The target is a phytanoyl-CoA dioxygenase from a Latescibacteria bacterium, or possibly one domain of it.

Target sequence: MSQNALYTPPNPKAVADGPGGWHLDDLVHFPLPTHIPRHDPDIPLPCFVMQIFTPLTDVEEVKYGPTQVIPGSHYAGRRPEEQDHPMFDGNKTYSFLTRKRHAYMFNNQMWHRGAPNASDRTRLMAGVTYSKRFVSQKFYPFIDYHMPDHIWTDASPRLQRMLGRHEKGAYG

The site centred on the target strand from A103 to N107, with the neighbouring strands and loops. The binder was a 64-residue minibinder with one helix and three strands.

Starting design: MDDFEFLENLIEAAESIFESYKIDEEKFESKGFTFIKKKIFSRGVTIFFFRDKDGREVHVLVQR

Computed backbone of the complex, before any changes:
Amino acid sequence: MSQNALYTPPNPKAVADGPGGWHLDDLVHFPLPTHIPRHDPDIPLPCFVMQIFTPLTDVEEVKYGPTQVIPGSHYAGRRPEEQDHPMFDGNKTYSFLTRKRHAYMFNNQMWHRGAPNASDRTRLMAGVTYSKRFVSQKFYPFIDYHMPDHIWTDASPRLQRMLGRHEKGAYG
Amino acid sequence: MDDFEFLENLIEAAESIFESYKIDEEKFESKGFTFIKKKIFSRGVTIFFFRDKDGREVHVLVQR
């Protein structure tokens, strides 16, 4: 299991629901050659990794930059190429519109993004990546991670532990 | 439920997705998540909506 915080400040050039940012975080787990357009949806693919997010601010409208997915795209066998709301099997963008402290989760092989934050406030989100035991998590050991202090002051003590904050500091 | 219990219970309820490729609604219920509704997309891809006793919603998007 890994934990992180996502901090997305207002972008004054952002267009609500504008294009860009569609991706996968990981390698394609079940890649397909180009002549096979998708995996057979009647044969379930294993789910190795789930993304779990809990907003720390309300994200009830698209302008606040919710997480968006293309439902079913984990069967595509490839990364998204279209960057203006790709579609897969007739499914269009789904936006996770939730209140703070609610949660949502999806297979990390679904095409997804954080929508542009076209609002006047920062979007704050806690994330947990949960995987089967044989899937190792890698992180870059030379990157110092520091969560902005206002997240800590607004979070409950237990939520701060979920985000990786400890009394003795980040290296504890 | 506090935030830590909420996350722990959610993860434990969701383990069925790794094992059976499906939501185990009874397992979610046993961990304090009451089913509200579902939304079905093309090819049976489904999002399940649950709520805990404090009104916190969980939206789970699964295969199928």

All structures and outcomes here are model predictions, untested by experiment. Changed residues belong to the binder, and the residues they contact belong to the target.

## Trial 1

The changes were D2S, L10F, F41N and H59K. D2 had no stable partner, helix residue L10 touched target M105, and F41 covered P71 and Y94. H59, in the third strand, lay against F96 and Y104 and paired through its backbone with A103 and M105.

The variant was predicted to underperform the starting design. The pose shifted, N41 only grazed Y94, and K59 moved to H102, losing the M105 pairing. Poorer packing on the target's aromatic residues may have contributed.

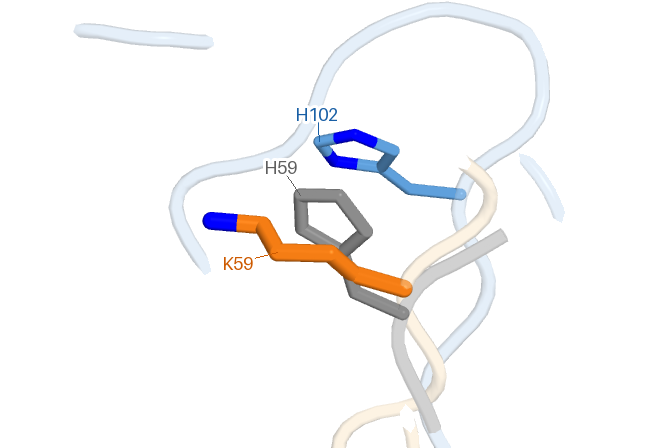
H59K beside target H102, with the old binder overlaid on the new pose, the old side chain gray, the new one orange and the target blue. Each close-up shows one of several predicted models, with close polar atoms joined by dashes; a bond that most other predictions lack is treated as absent in the text.

## Trial 2

D3L, A14Y, V45F and H59Y came next. D3 had formed a salt bridge with target R101, A14 had touched M105, V45 had met P71 and G72, and H59 had faced F96 and Y104.

Of the two designs, the starting one was by far the better predicted binder. L3 gave up the salt bridge. The new aromatics reached additional target residues, but binder I17 and F18 lost contacts, suggesting that the bulk unsettled the helix.

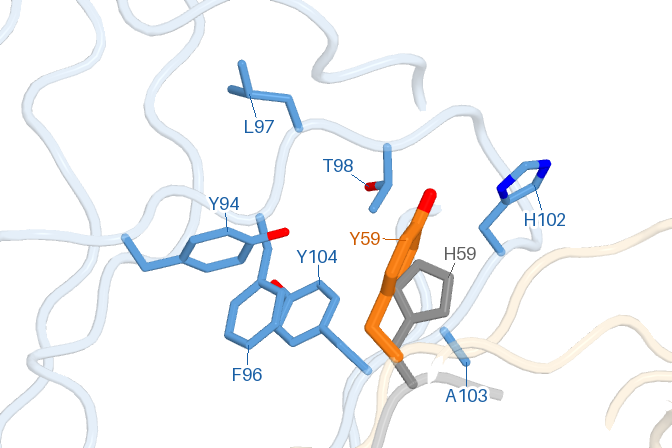
H59Y near target F96, T98 and Y104.

## Trial 3

This trial combined D3F, F41M and V58F. D3 had paired with target R101, F41 had covered P71 and Y94, and third-strand V58 had touched A103.

The computed outcome was a large loss of binding. M41 and F58 kept the same partners, while F3 moved to T54. The missing salt bridge or crowding at position 58 could have been responsible.

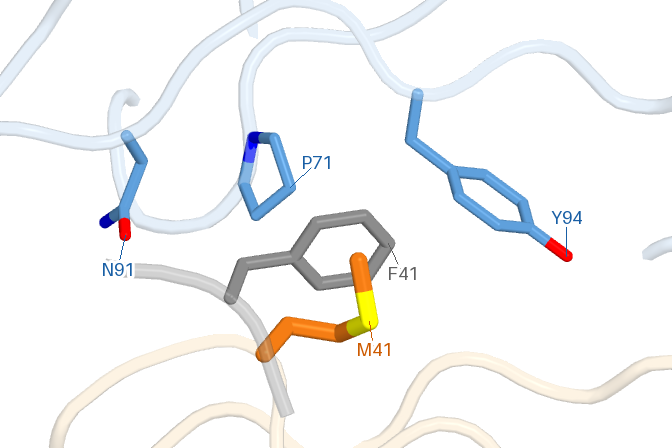
F41M near target P71, N91 and Y94.

## Trial 4

The changes were F18V, E57D, H59V and V60L. Helix residue F18 had nestled among target C47 to M50 and Y130 to K132. The other three lined the paired strand, touching H102, F96 and Y104, and M105 respectively.

Predicted binding was far weaker than for the starting design. The strand residues kept their partners, but V18 reached only Y130 and K132, probably leaving the pocket underfilled.

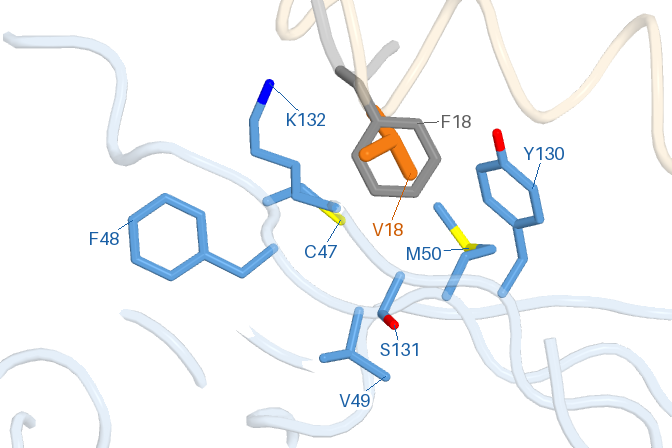
F18V among target C47 to M50 and Y130 to K132.

## Trial 5

Y21N, S42N and V45I were tried together. Y21, just past the helix, had rested on target P44 to P46. S42 had hydrogen-bonded to D89 and N91, and V45 had touched P71 and G72.

The variant was predicted to outperform the starting design and became the working design. N21 hydrogen-bonded to the backbone of L45 and C47, while N42 and I45 kept their predecessors' partners. An amide suits exposed loop backbone, which may explain the gain, although no change was tested alone.

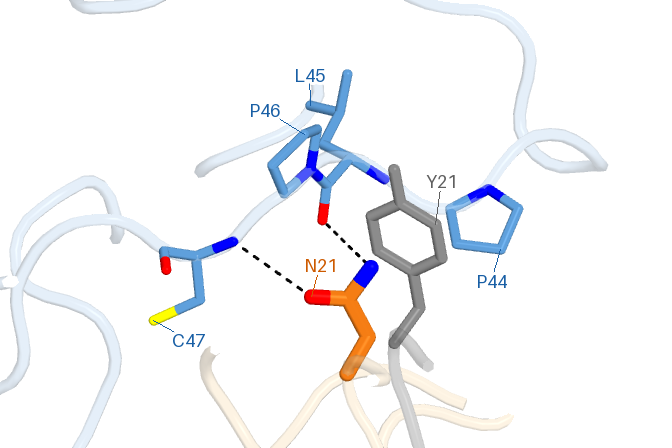
Y21N beside target P44 to C47.

## Trial 6

The changes were F4I, R56K, E57Q and Q63F. F4 had touched target L159, R56 had lain against R101, and E57 against H102. Q63, ending the third strand, had hydrogen-bonded to H74, Y75 and the L45 backbone.

The better predicted binder of the two was the working design. I4 lost contact, while K56 and Q57 stayed by the same target loop. F63 met C47, H74 and N107 but could not replace the hydrogen bonds, a plausible cost.

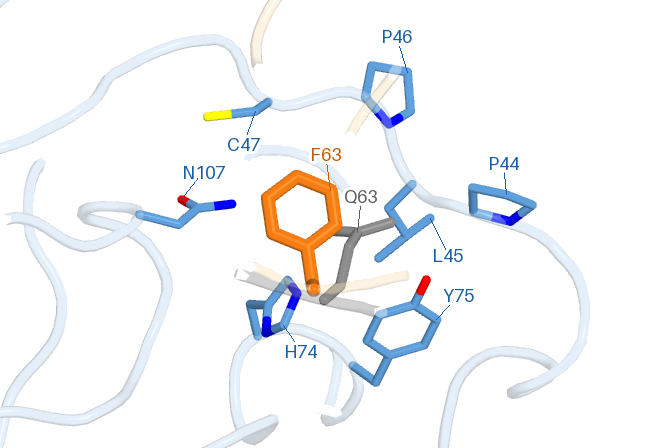
Q63F near target C47, H74, Y75 and N107.

## Trial 7

This trial combined F4L, F18W, N42D and Q63R. F4 had met target L159, F18 had filled its pocket, N42 had bonded to D89 and N91, and Q63 to L45, H74 and Y75.

The modelled result was a large drop in binding. W18 stayed in the pocket without the backbone hydrogen bond to K132. D42 lost its bond to D89, and R63 those to H74 and Y75. An oversized ring and an acid placed near D89 were both possible causes.

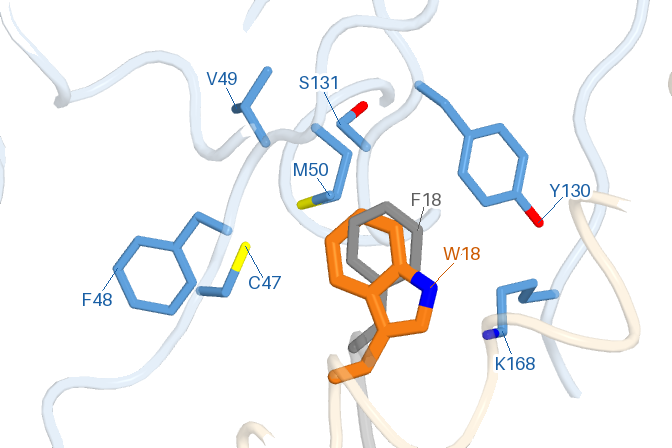
F18W among target C47 to M50, Y130 and S131.

## Trial 8

The changes were F4Y, I11L and V58I. F4 had touched target L159, helix residue I11 had met I52, Y130 and M162, and V58 had brushed A103.

Predicted binding seemed level with the working design, which was retained. Y4 added D154, L11 exchanged I52 for M1, and I58 still only brushed A103. These conservative swaps apparently preserved the packing.

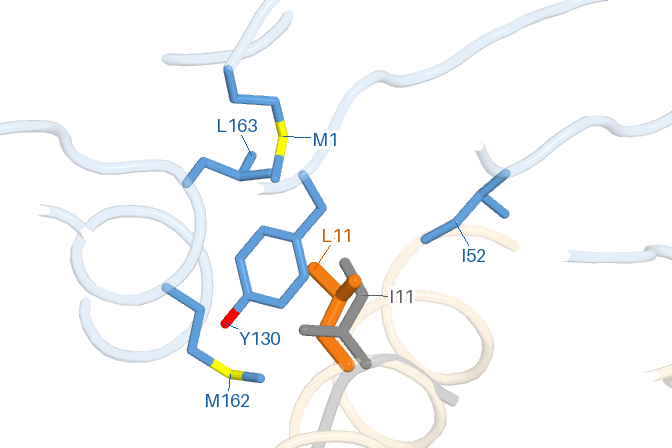
I11L near target M1, I52, Y130 and M162.

## Trial 9

E12R, E15D and R64H followed. On the helix, E12 had formed a salt bridge with target R158 and E15 had grazed Y130. Terminal R64 had no lasting contact.

The variant's predicted binding paralleled the working design's, so it was not kept. R12 lost the salt bridge, while D15 hydrogen-bonded to Y130. The effects either cancelled or were small.

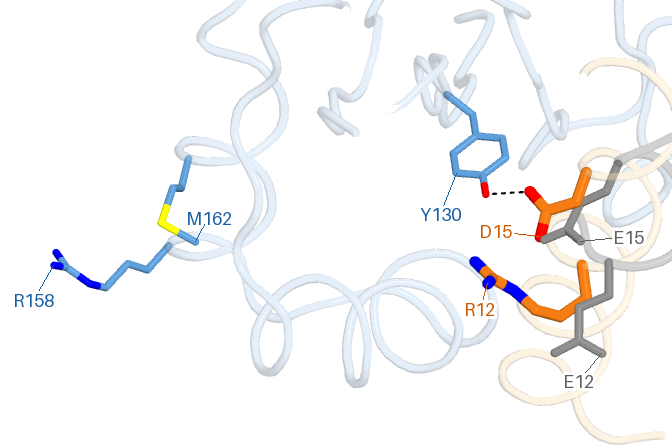
E12R and E15D near target Y130, R158 and M162.

## Trial 10

The changes were F18M, I47T, V62F and Q63E. F18 had occupied its pocket, second-strand I47 had touched target Y94 and F96, V62 had no steady partner, and Q63 had bonded to L45, H74 and Y75.

Of the two, the variant was the better predicted binder, and it became the working design. M18 kept the pocket contacts and K132 bond, T47 retained Y94, and E63 still bonded to H74 and Y75. F62 newly reached C47 and M50, plausibly extending the hydrophobic interface, though the credit could not be separated.

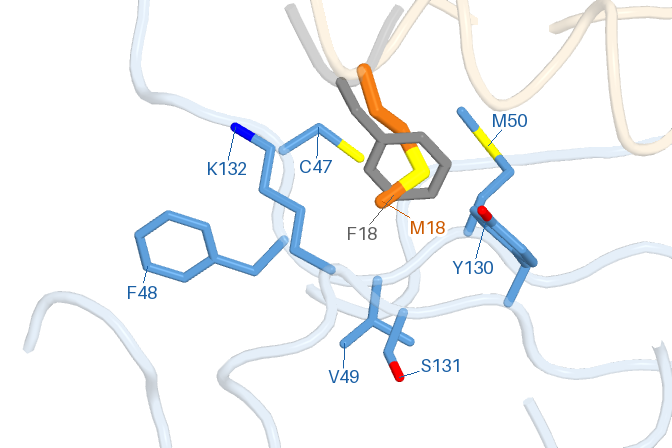
F18M among target C47 to M50 and Y130 to K132.

## Trial 11

S20N, I36L and K53S altered the helix, the first strand and a loop, at positions without steady target contact.

The computed outcome was no real change in binding, and the working design stood. The new residues also stayed clear of the target, which probably explains the result.

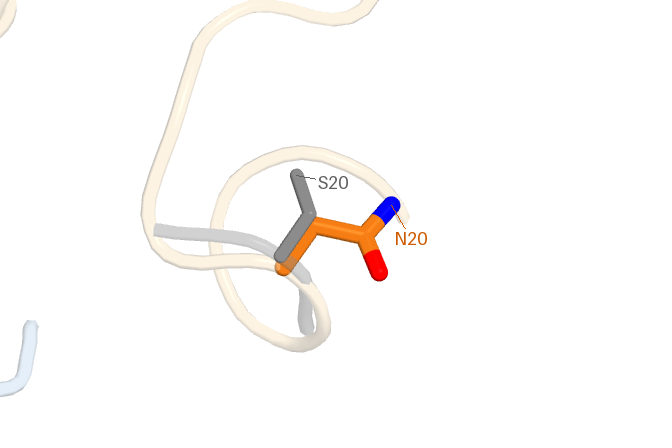
S20N, with no target residue close enough to be drawn.

## Trial 12

This trial combined K39W, V58Y and H59L. First-strand K39 had touched target Y94, V58 had brushed A103, and H59 had met F96, T98 and Y104.

Predicted binding was much weaker than for the working design. W39 only skimmed Y94, Y58 pressed on A103, and L59 lost T98 and Y104. Binder D3 also lost its salt bridge. Crowding at 58 or a poorer fit at 59 may have disturbed the interface.

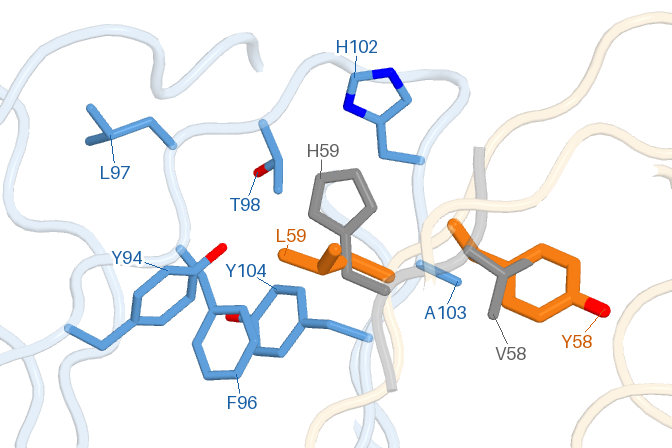
H59L and V58Y near target Y94, F96, A103 and Y104.

## Trial 13

F6I, E8D and L10M all lay in the helix. F6 had touched target A103, E8 had paired with R158, and L10 had met I52 and M105.

The variant was predicted to underperform the working design. I6 and M10 gained neighbours and D8 kept its salt bridge, although binder E12 lost its own. The contacts offered no clear explanation.

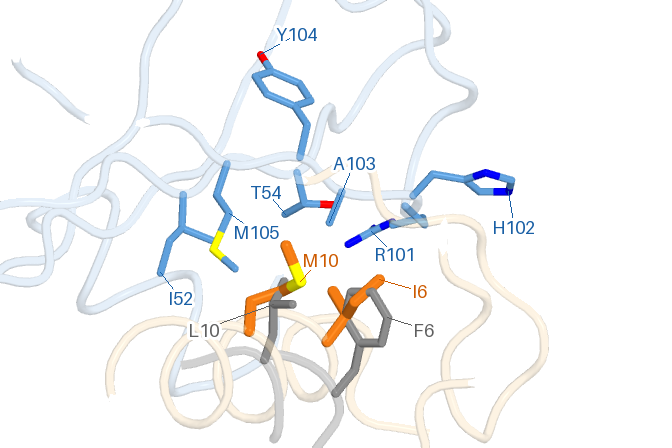
L10M and F6I near target I52 and H102 to M105.

## Trial 14

The changes were F4L, E8R and T47V. F4 had touched target L159, E8 had paired with R158, and T47 had met Y94.

Neither design was the better predicted binder, so the working design remained. V47 kept Y94, but L4 and R8 lost contact, and both salt bridges to R158 disappeared. That edge of the site apparently contributed little.

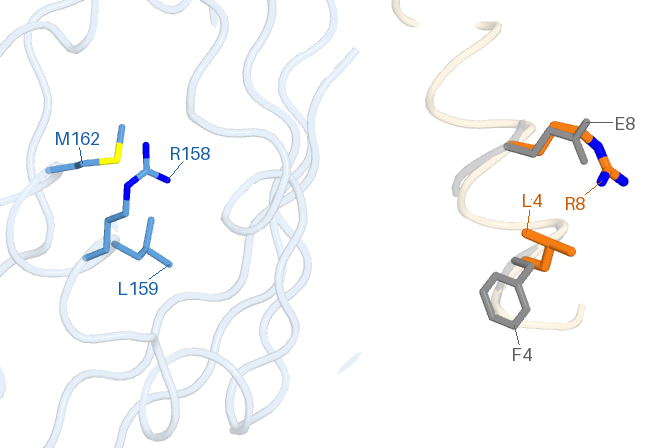
E8R and F4L near target R158, L159 and M162.

## Trial 15

N21S, T47I and L61E came together. N21 had bonded to the backbone of target L45, and T47 had touched Y94. Third-strand L61 had sat among V69, P71, F96 and M110.

The predicted outcome was a large loss of binding. S21 lost the hydrogen bond, and I47 kept Y94. E61 maintained backbone pairing but left V69, P71 and F96, probably because a charge suited this hydrophobic patch poorly.

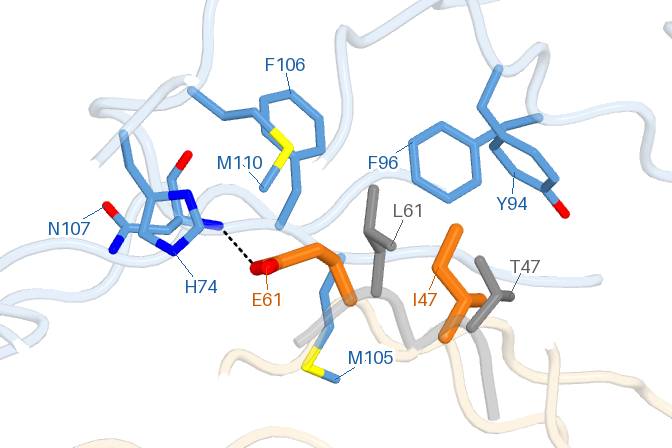
L61E and T47I near target Y94, F96, F106 and M110.

## Trial 16

The changes were V58A, V60P and E63F, all in the third strand. V58 had brushed target A103, V60 had touched M105, and E63 had bonded to H74 and Y75.

Modelled binding fell far below the working design's. F63 rested on P41 and Y75 without hydrogen bonds. P60 still touched M105, but proline lacks a backbone NH and may have distorted the strand.

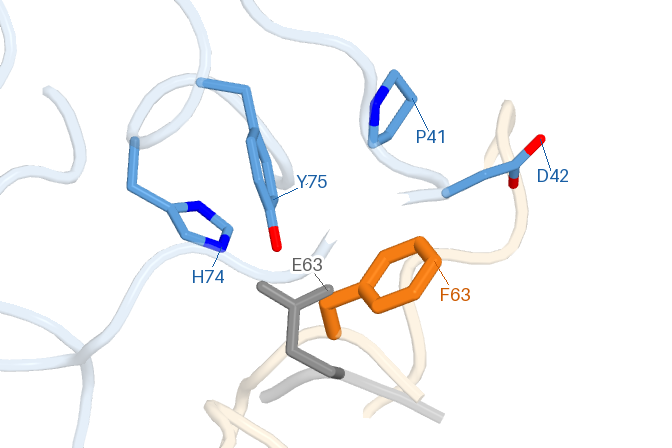
E63F near target P41, H74 and Y75.

## Trial 17

This trial combined E12F, F41L and L61N. E12 had paired with target R158, F41 had covered P71 and Y94, and L61 had filled the patch around V69 and F96.

The variant was predicted to underperform the working design. F12 lost contact, L41 kept its partners, and N61 lost V69 and P71. A polar side chain again seemed ill suited to position 61.

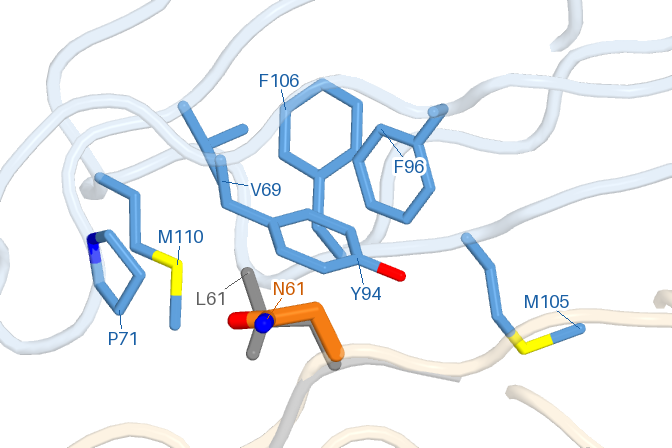
L61N near target V69, P71, F96 and M110.

## The resulting design

The best predicted binder came from trial 10 and carried F18M, Y21N, S42N, V45I, I47T, V62F and Q63E.

Final sequence: MDDFEFLENLIEAAESIMESNKIDEEKFESKGFTFIKKKIFNRGITTFFFRDKDGREVHVLFER

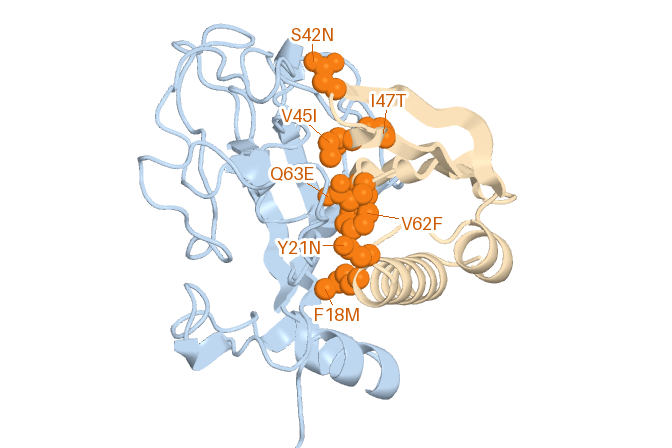
The final complex, with the target pale blue, the binder pale orange and side chains differing from the start as orange spheres.

## What the target wants

Because changes came in groups, these preferences are inferences. The predictions favored a binder strand paired with target A103 and M105, carrying H59 against F96 and Y104 and L61 in the hydrophobic patch. Alongside it, they favored valine or isoleucine at 58, phenylalanine at 62, and glutamate or glutamine at 63 to bond with target H74 and Y75.

Elsewhere, they favored methionine or phenylalanine at 18 to fill the pocket, N21 against the target's loop backbone, F41 over P71 and Y94, and D3 opposite R101. Salt bridges to target R158 appeared dispensable.

The predictions argued against valine or tryptophan at 18, aromatics at 58 or 63, replacing H59, proline in the paired strand, and polar or charged side chains at 61.